# Fitting a minibinder to Segregation and condensation protein B

The surface this binder covers is a group of helices and an adjoining stretch of loop, with hydrophobic side chains interspersed among charged ones. It belongs to Segregation and condensation protein B from Cytophagales, and the sequence shown may be one domain of that protein. The 93-residue minibinder meets it mainly through beta strands.

Target sequence: MERIDIAIESLIFVSNEPVSVDEILTTLQETFEEEEISKEVIIENIERLIKKYKRKDYSFEVIKSGEGYSFLTKKETSQVVNTFLKNRSKKRLSRSALETLSIIAYKQPITKGEIEKIRGVGSDYAMKKLLNRGLVKMKGKSEAIGRPMLYGTTDQFLEYFGITTLRDLPSPKEFSEEDLGDGPDDVQTETTENP

Starting binder: SIKVNVDGKEIEVYYFEGIRLYNIWEDDDGTPIFFAFDVDGELLAILTVEKMYARIISFVEDKKYREKVQKKLVKFLKKKFGKGIKVKLINPQ

Predicted complex (target, then binder):
């Protein structure tokens, strides 16, 4: 095939999950048996795709998520996309589902058993809801005894929150006690006991 | 509290007795979720609130330190949502 760049772009586009260089390589090698295809060529093409879709003309971009790549809408469109997705979803997530989602988002990759230990209750229904909403996904098997299924968040989760990861949140070290205040009864203290 | 902009999303942040609490959920009548961090950025707990019921899901393994953190977080919840709030503590084990 003369247009390996289009093939790579198509694999990233069609996938519901971030696609790795290894998956792309395997697919291209099985598809184009006579062609010599290397990881370096694939990476170069992905970097060109990332640069291409950074242009303001595009509403979406290619990002690296973990060891894979995916298309996501740009953050400038987060508000309209969030409104659209909320309107199509007629149900808010329950407290149980939100607790489960929050735990997965921060502790992923994580097993259902580990989630249940953290929550103190069963999570079957919450997990089913999150899977059906496309906010969480199966990420393969743990190496622990019994090889339980691991779970993580999806690209749709990233679009739902409008942030890349929870670890991108501002560090507590960036704020003084004065800047944060205390709840609705903001009591200003002049003592500087900041860390 | 202050509001910080992260990737076009406004997140409300609270500081309470050395704990940083991030309010991630923004829906009007939705369930508030707070992520509580220590000064080094380690996750201490996740707090959820629905009306007058709250849950503190703790990630601190050391029992003595965990109980100190939980006491502070219960005070935060009572100050933020009223003294009548019922709080359930969920320990790692």

All structures and binding effects here are computed estimates, and none has been tested in the lab. Each mutant is made from the best design so far and compared with it. Residues on the target are labelled as such, and all others are the binder's.

## The helical face from target R95 to R119

The first mutant combines E50K and R55K, and it is predicted to bind far more weakly. In the starting design, E50 on strand 5 forms a salt bridge with target R95. R55 on strand 6 forms another with target E99 and hydrogen bonds to the backbone of target R119. The mutant has no reliable modelled placement. Reversing the charge beside target R95 could cause repulsion, and lysine may not reproduce arginine's spread of hydrogen bonds, but the two effects can't be separated.

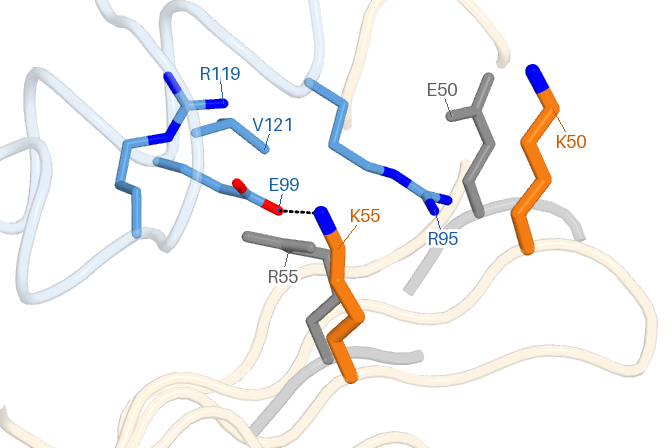
R55K and E50K near target R95, E99 and R119, with old side chains in gray, new ones in orange and target residues in blue. These views use one predicted model apiece and draw its polar contacts as dashes; some don't hold up in repeat predictions, and the text doesn't count them.

With L43R and I46A, computed binding goes down sharply. L43, in a loop, rests against target Y106, while I46 on strand 5 covers target S102 and I103. Alanine would leave much of that patch uncovered, and arginine brings charge to a hydrophobic contact. Either could matter, though the mutant's position is too uncertain to show new contacts.

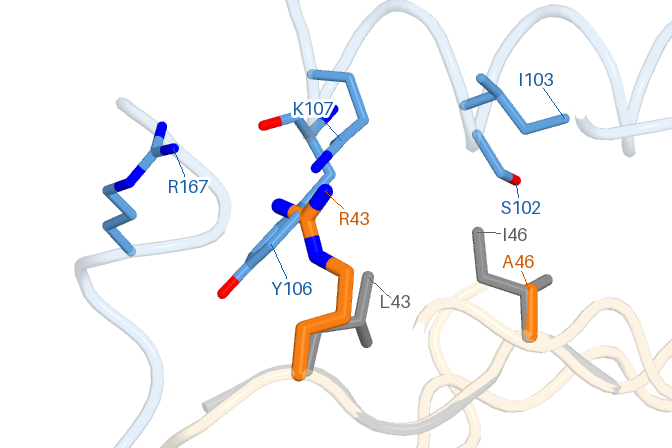
L43R and I46A, laid onto the earlier design's pose, with target S102, I103 and Y106.

Pairing Y15F with I57F gives a much poorer predicted binder. Y15 on strand 2 touches target L180, and I57 on strand 6 fits against target E99 and I118. No dependable complex emerges for the mutant. The first swap removes only a hydroxyl, whereas the second puts a large ring against the helices, so crowding at position 57 is a plausible but unisolated cause.

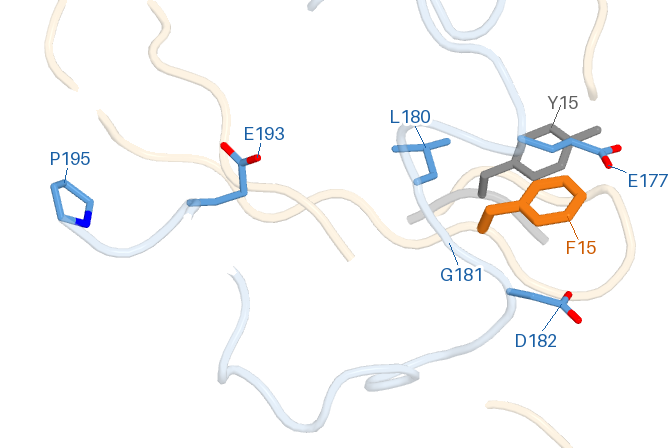
Y15F with target E177, L180 and G181.

## Loops and edges of the sheet

K9W together with V39F is expected to reduce affinity. K9 on strand 2 hydrogen bonds to the backbone of target F161, and the loop residue V39 only grazes target K173. Tryptophan lacks the flexible, amine-tipped arm that makes the lysine's bond, and both swaps add bulk. Where the two rings end up is unresolved.

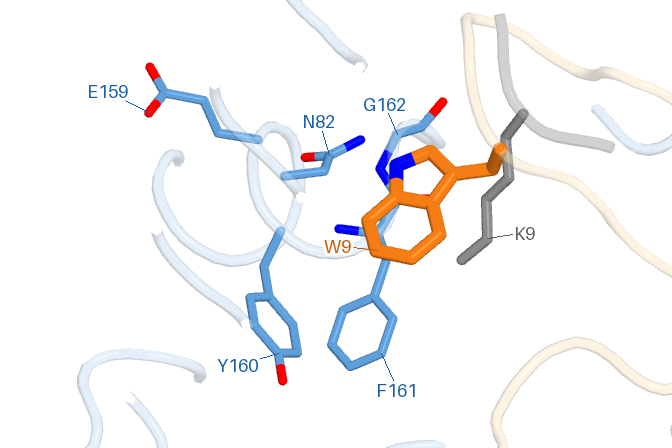
K9W beside target E159, Y160, F161 and G162.

The mutant carrying L43R and I90Q is predicted to bind more weakly. Before the swaps, L43 lies on target Y106 and I90 on strand 7 lies along target R119. An arginine's carbon stem can be a good partner for isoleucine, and glutamine may suit it less well. However, this mutant has no clear docking geometry, and the earlier L43R mutant also fares poorly, so I90Q can't be singled out.

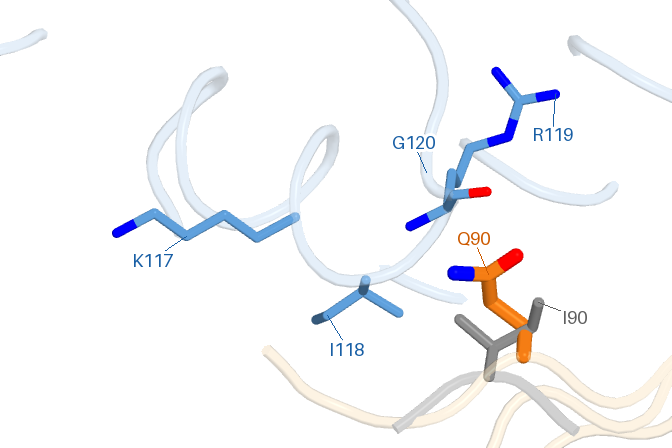
I90Q next to target K117, I118 and R119.

V39G alone leaves computed binding about the same. Valine makes only glancing contact with target K173, and glycine is similarly marginal against target P172 and K173. Elsewhere, E50 picks up packing with target R95. The valine side chain seems to contribute little, and the swap is not kept.

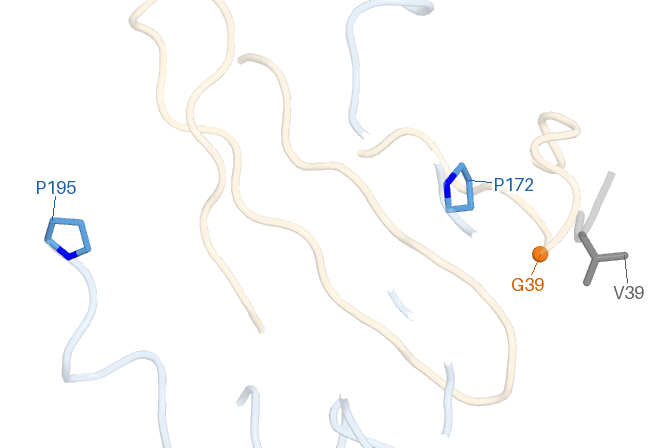
V39G with target P172 and P195.

Lengthening an acidic loop residue with D29E makes no appreciable difference to predicted affinity. D29 uses its backbone to hydrogen bond with target R92, while E29 forms a salt bridge to the same residue. T48 also loses its packing against target R95. This looks like an even trade, perhaps because water competes for charged groups at the rim. D29 stays.

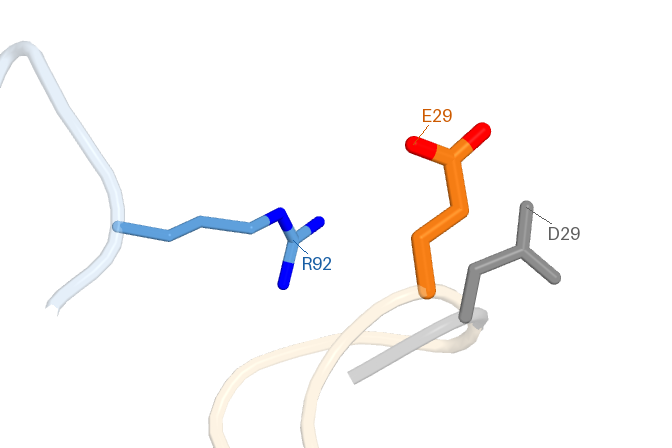
D29E and target R92.

## Around target E99 and I118

When L43I is combined with R55L, the modelled interface deteriorates badly. Isoleucine keeps the hydrophobic character of the residue facing target Y106, although it branches differently. Leucine at position 55 can make neither the salt bridge to target E99 nor the side-chain bond to the backbone of target R119. The mutant can't be placed reliably. Both mutants that replace R55 suffer large losses, which suggests the arginine matters, but each carries a second swap.

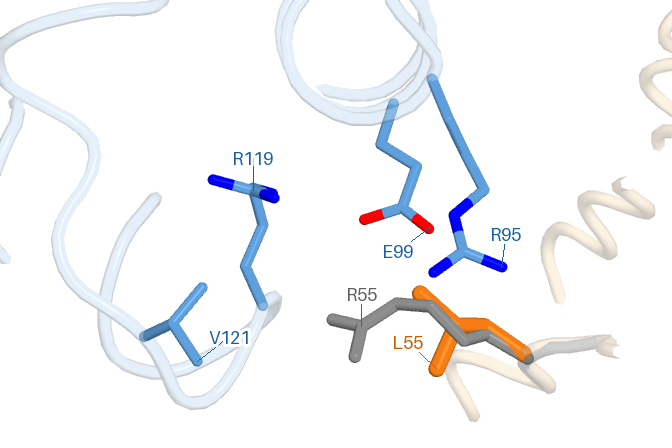
R55L, laid onto the earlier design's pose, among target R95, E99 and R119.

The single swap P92A yields a poorer predicted binder. P92 sits in the C-terminal loop and only brushes target K117, and the alanine mutant has no well-defined bound position. So slight a contact doesn't explain the loss, though proline's rigidity may help shape the end of the chain.

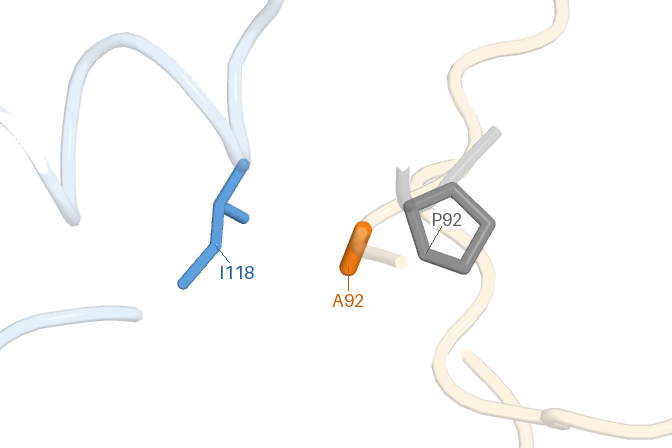
P92A near target I118.

T48S is expected to enhance affinity, and it replaces the starting sequence as the best design so far. On strand 5, serine does what threonine does, contacting target R95 and E99 and hydrogen bonding to the latter. The differences lie elsewhere: T31 gains hydrogen bonds to target R95, R55 no longer presses against that like-charged residue, and the backbone of D7 bonds to target S78. Removing a methyl group may let target R95 settle more comfortably while the useful hydroxyl remains.

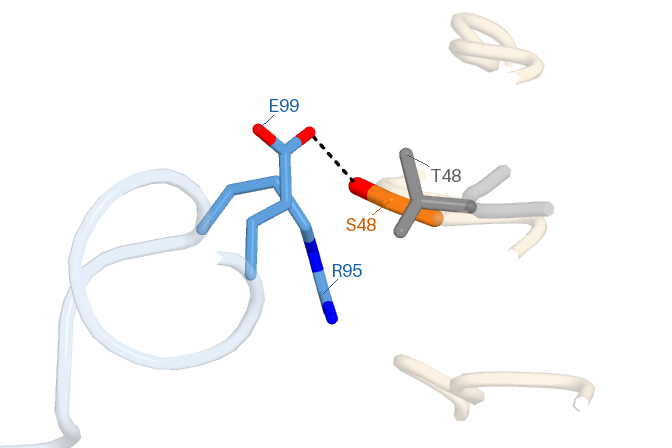
T48S with target R95 and E99.

## Strand 1 and the target's loop

With V6D, the design is predicted to bind far more weakly. V6 on strand 1 nestles among target I163, L169 and P170, whereas aspartate holds no lasting contact. The binder shifts, V4 leaves target F175 for target V81, and I2 loses target L180. The likely reason is the cost of stripping water from a carboxylate to bury it among nonpolar side chains.

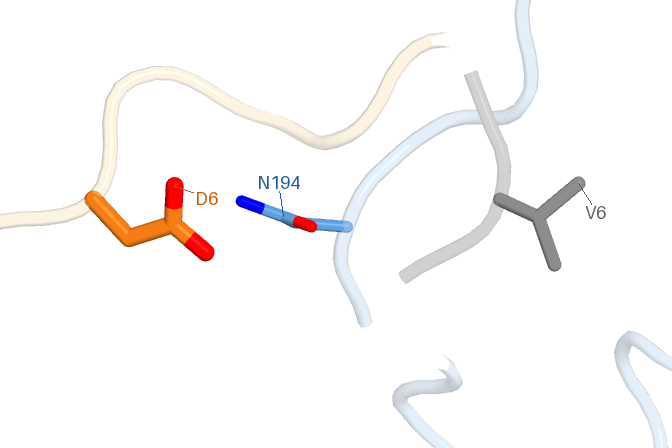
V6D, with the earlier binder laid onto the mutant's pose and target N194 drawn.

## Across the sheet, from target R95 to G162

Computed binding drops steeply for F16V plus S48W. F16 on strand 2 contacts target P184, and S48 hydrogen bonds to target E99 right beside target R95. There is no trustworthy placement for the mutant. Tryptophan removes the hydroxyl and adds great bulk where serine already outperforms threonine, so crowding is a reasonable inference, although F16V may contribute.

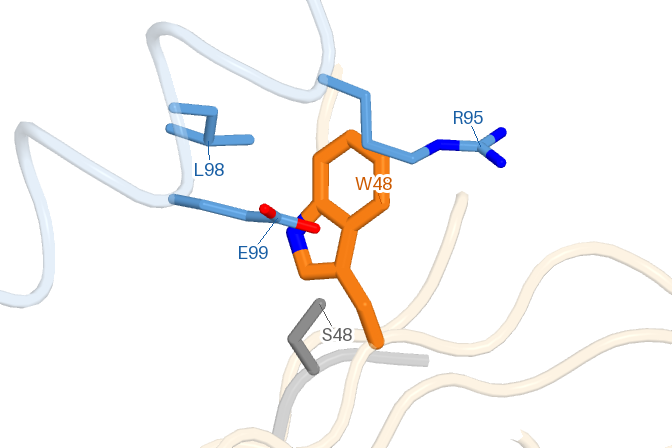
S48W among target R95, L98 and E99.

D7N with F37M makes a better predicted binder, and both swaps are carried forward. The loop residue D7 has a salt bridge to target K75 but also lies near the negative charge of target D168. Neutral N7 instead contacts target L72 and G162, hydrogen bonding to the backbone of the latter. On strand 4, F37 leans on target Y106 and P172, while M37 only skims target L166 and L169. Meanwhile, target R95 trades its bonds to T31 for a salt bridge with E50 and a bond to the backbone of Y53. Relief of repulsion at position 7 could explain the gain, but neither swap is tested alone.

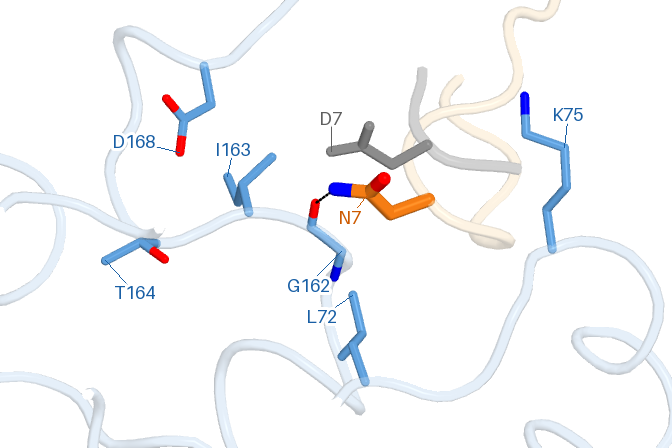
D7N with target L72, K75, G162 and D168.

## Strand 3 and target F161 to F175

Predicted affinity is essentially unchanged by W25L and G41Y. W25 on strand 3 spans target L98 and F161, and leucine reaches only the second. G41 has no persistent contact, whereas tyrosine in that loop lies against target S171 and hydrogen bonds to the backbone of target L169 and S171. A loss at one site may offset a gain at the other. Neither swap is retained.

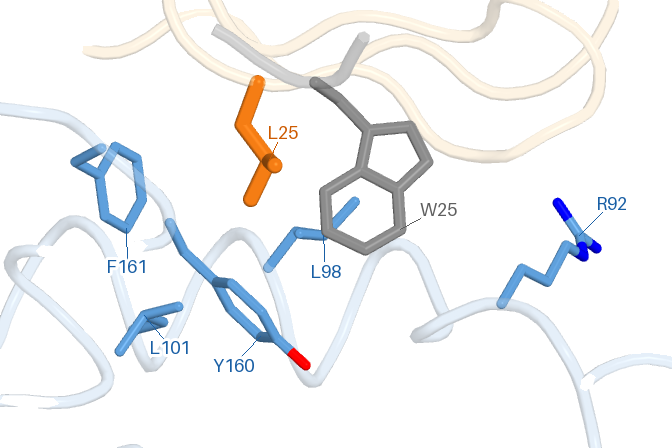
W25L near target L98, Y160 and F161.

The conservative swap R20K gives an equally good predicted binder, near enough. R20 on strand 3 touches target P172. Lysine keeps that contact, adds target L180 and hydrogen bonds to the backbone of target P172 and F175, while V4 loses touch with target P170. Extra contacts evidently need not add up to a gain, and R20 stays.

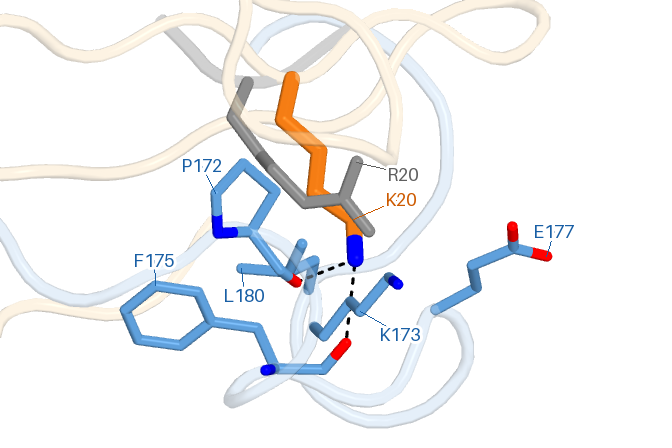
R20K beside target P172, F175 and L180.

Y22F and F76Y together are expected to reduce affinity. Y22 on strand 3 sits against target L169 and P172 and hydrogen bonds to the backbone of target P170. Phenylalanine keeps only the contact with target L169. The binder shifts, with N7 losing target G162 and W25 losing target L98, although D40 gains a salt bridge to target K173. The missing hydroxyl is the more obvious suspect. Position 76, in the binder's helix, has no steady contact with either side chain but could act through the fold.

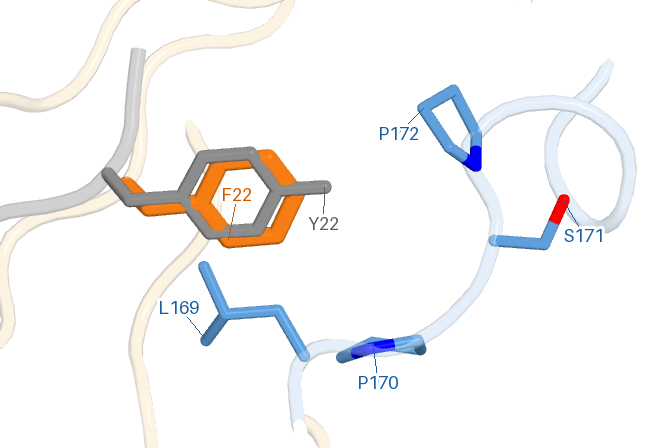
Y22F with target L169, P170 and P172.

## Strand 4, the adjoining loop and target L98 to Y106

With I33L and L43G, the modelled interface improves, and both swaps are kept. On strand 4, leucine covers target L98 just as isoleucine does. Glycine gives up the side-chain packing of L43 against target Y106 and hydrogen bonds to that residue through its backbone. The binder shifts, so that D27 forms a salt bridge with target R95 and I24 moves from target L169 to L166, while I46 loses target I103. Glycine may allow a loop position that leucine, arginine and isoleucine do not, but every swap at position 43 comes with a partner.

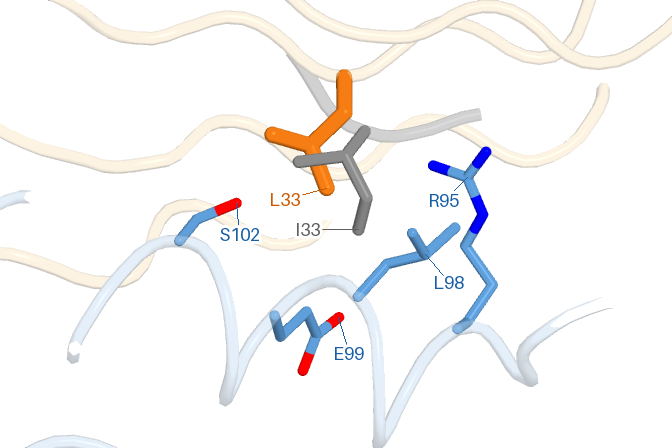
I33L among target R95, L98 and S102.

## What the target wants from a binder

The best design overall carries T48S, D7N, F37M, I33L and L43G, and it is predicted to bind far more tightly than the starting design.

Final binder: SIKVNVNGKEIEVYYFEGIRLYNIWEDDDGTPLFFAMDVDGEGLAILSVEKMYARIISFVEDKKYREKVQKKLVKFLKKKFGKGIKVKLINPQ

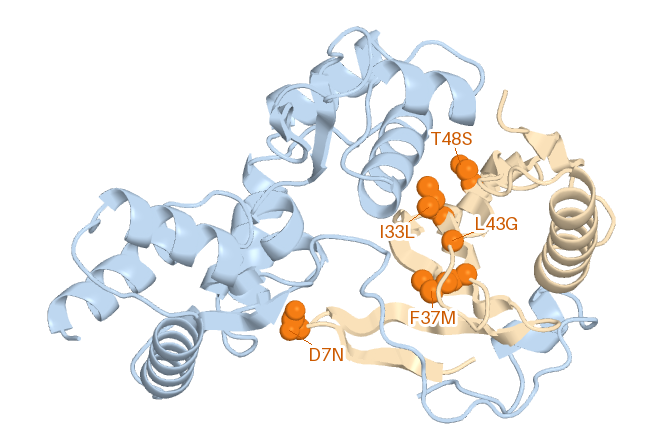
The whole final complex, with the target in pale blue, the binder in pale orange and side chains that differ from the start as orange spheres.

The predictions favor a largely hydrophobic sheet face. Along the target's loop, that means a nonpolar residue like V6 against target I163 and P170, and a tyrosine at position 22 that can both pack and bond to the backbone. Over the helices, W25 and L33 cover target L98, F35 and F59 meet target Y106, I46 meets target S102, and I57 sits against target I118.

Around target R95 and E99, the models prefer specific polar partners: a small hydroxyl side chain at position 48, arginine at 55, and acidic residues at 27 and 50. The favored design also has a neutral amide at position 7, methionine at 37 and glycine at 43, although those choices rest on paired swaps. Positions 20, 29 and 39 each tolerate the single swap tried there.

The clearest things to avoid, judging by single swaps, are a negative charge at position 6 and replacing P92 with alanine. Paired swaps add more tentative warnings against large rings at positions 48 and 57, positive charge at 43 and 50, trimming I46, and giving up the side-chain hydrogen bonds of R55 or Y22.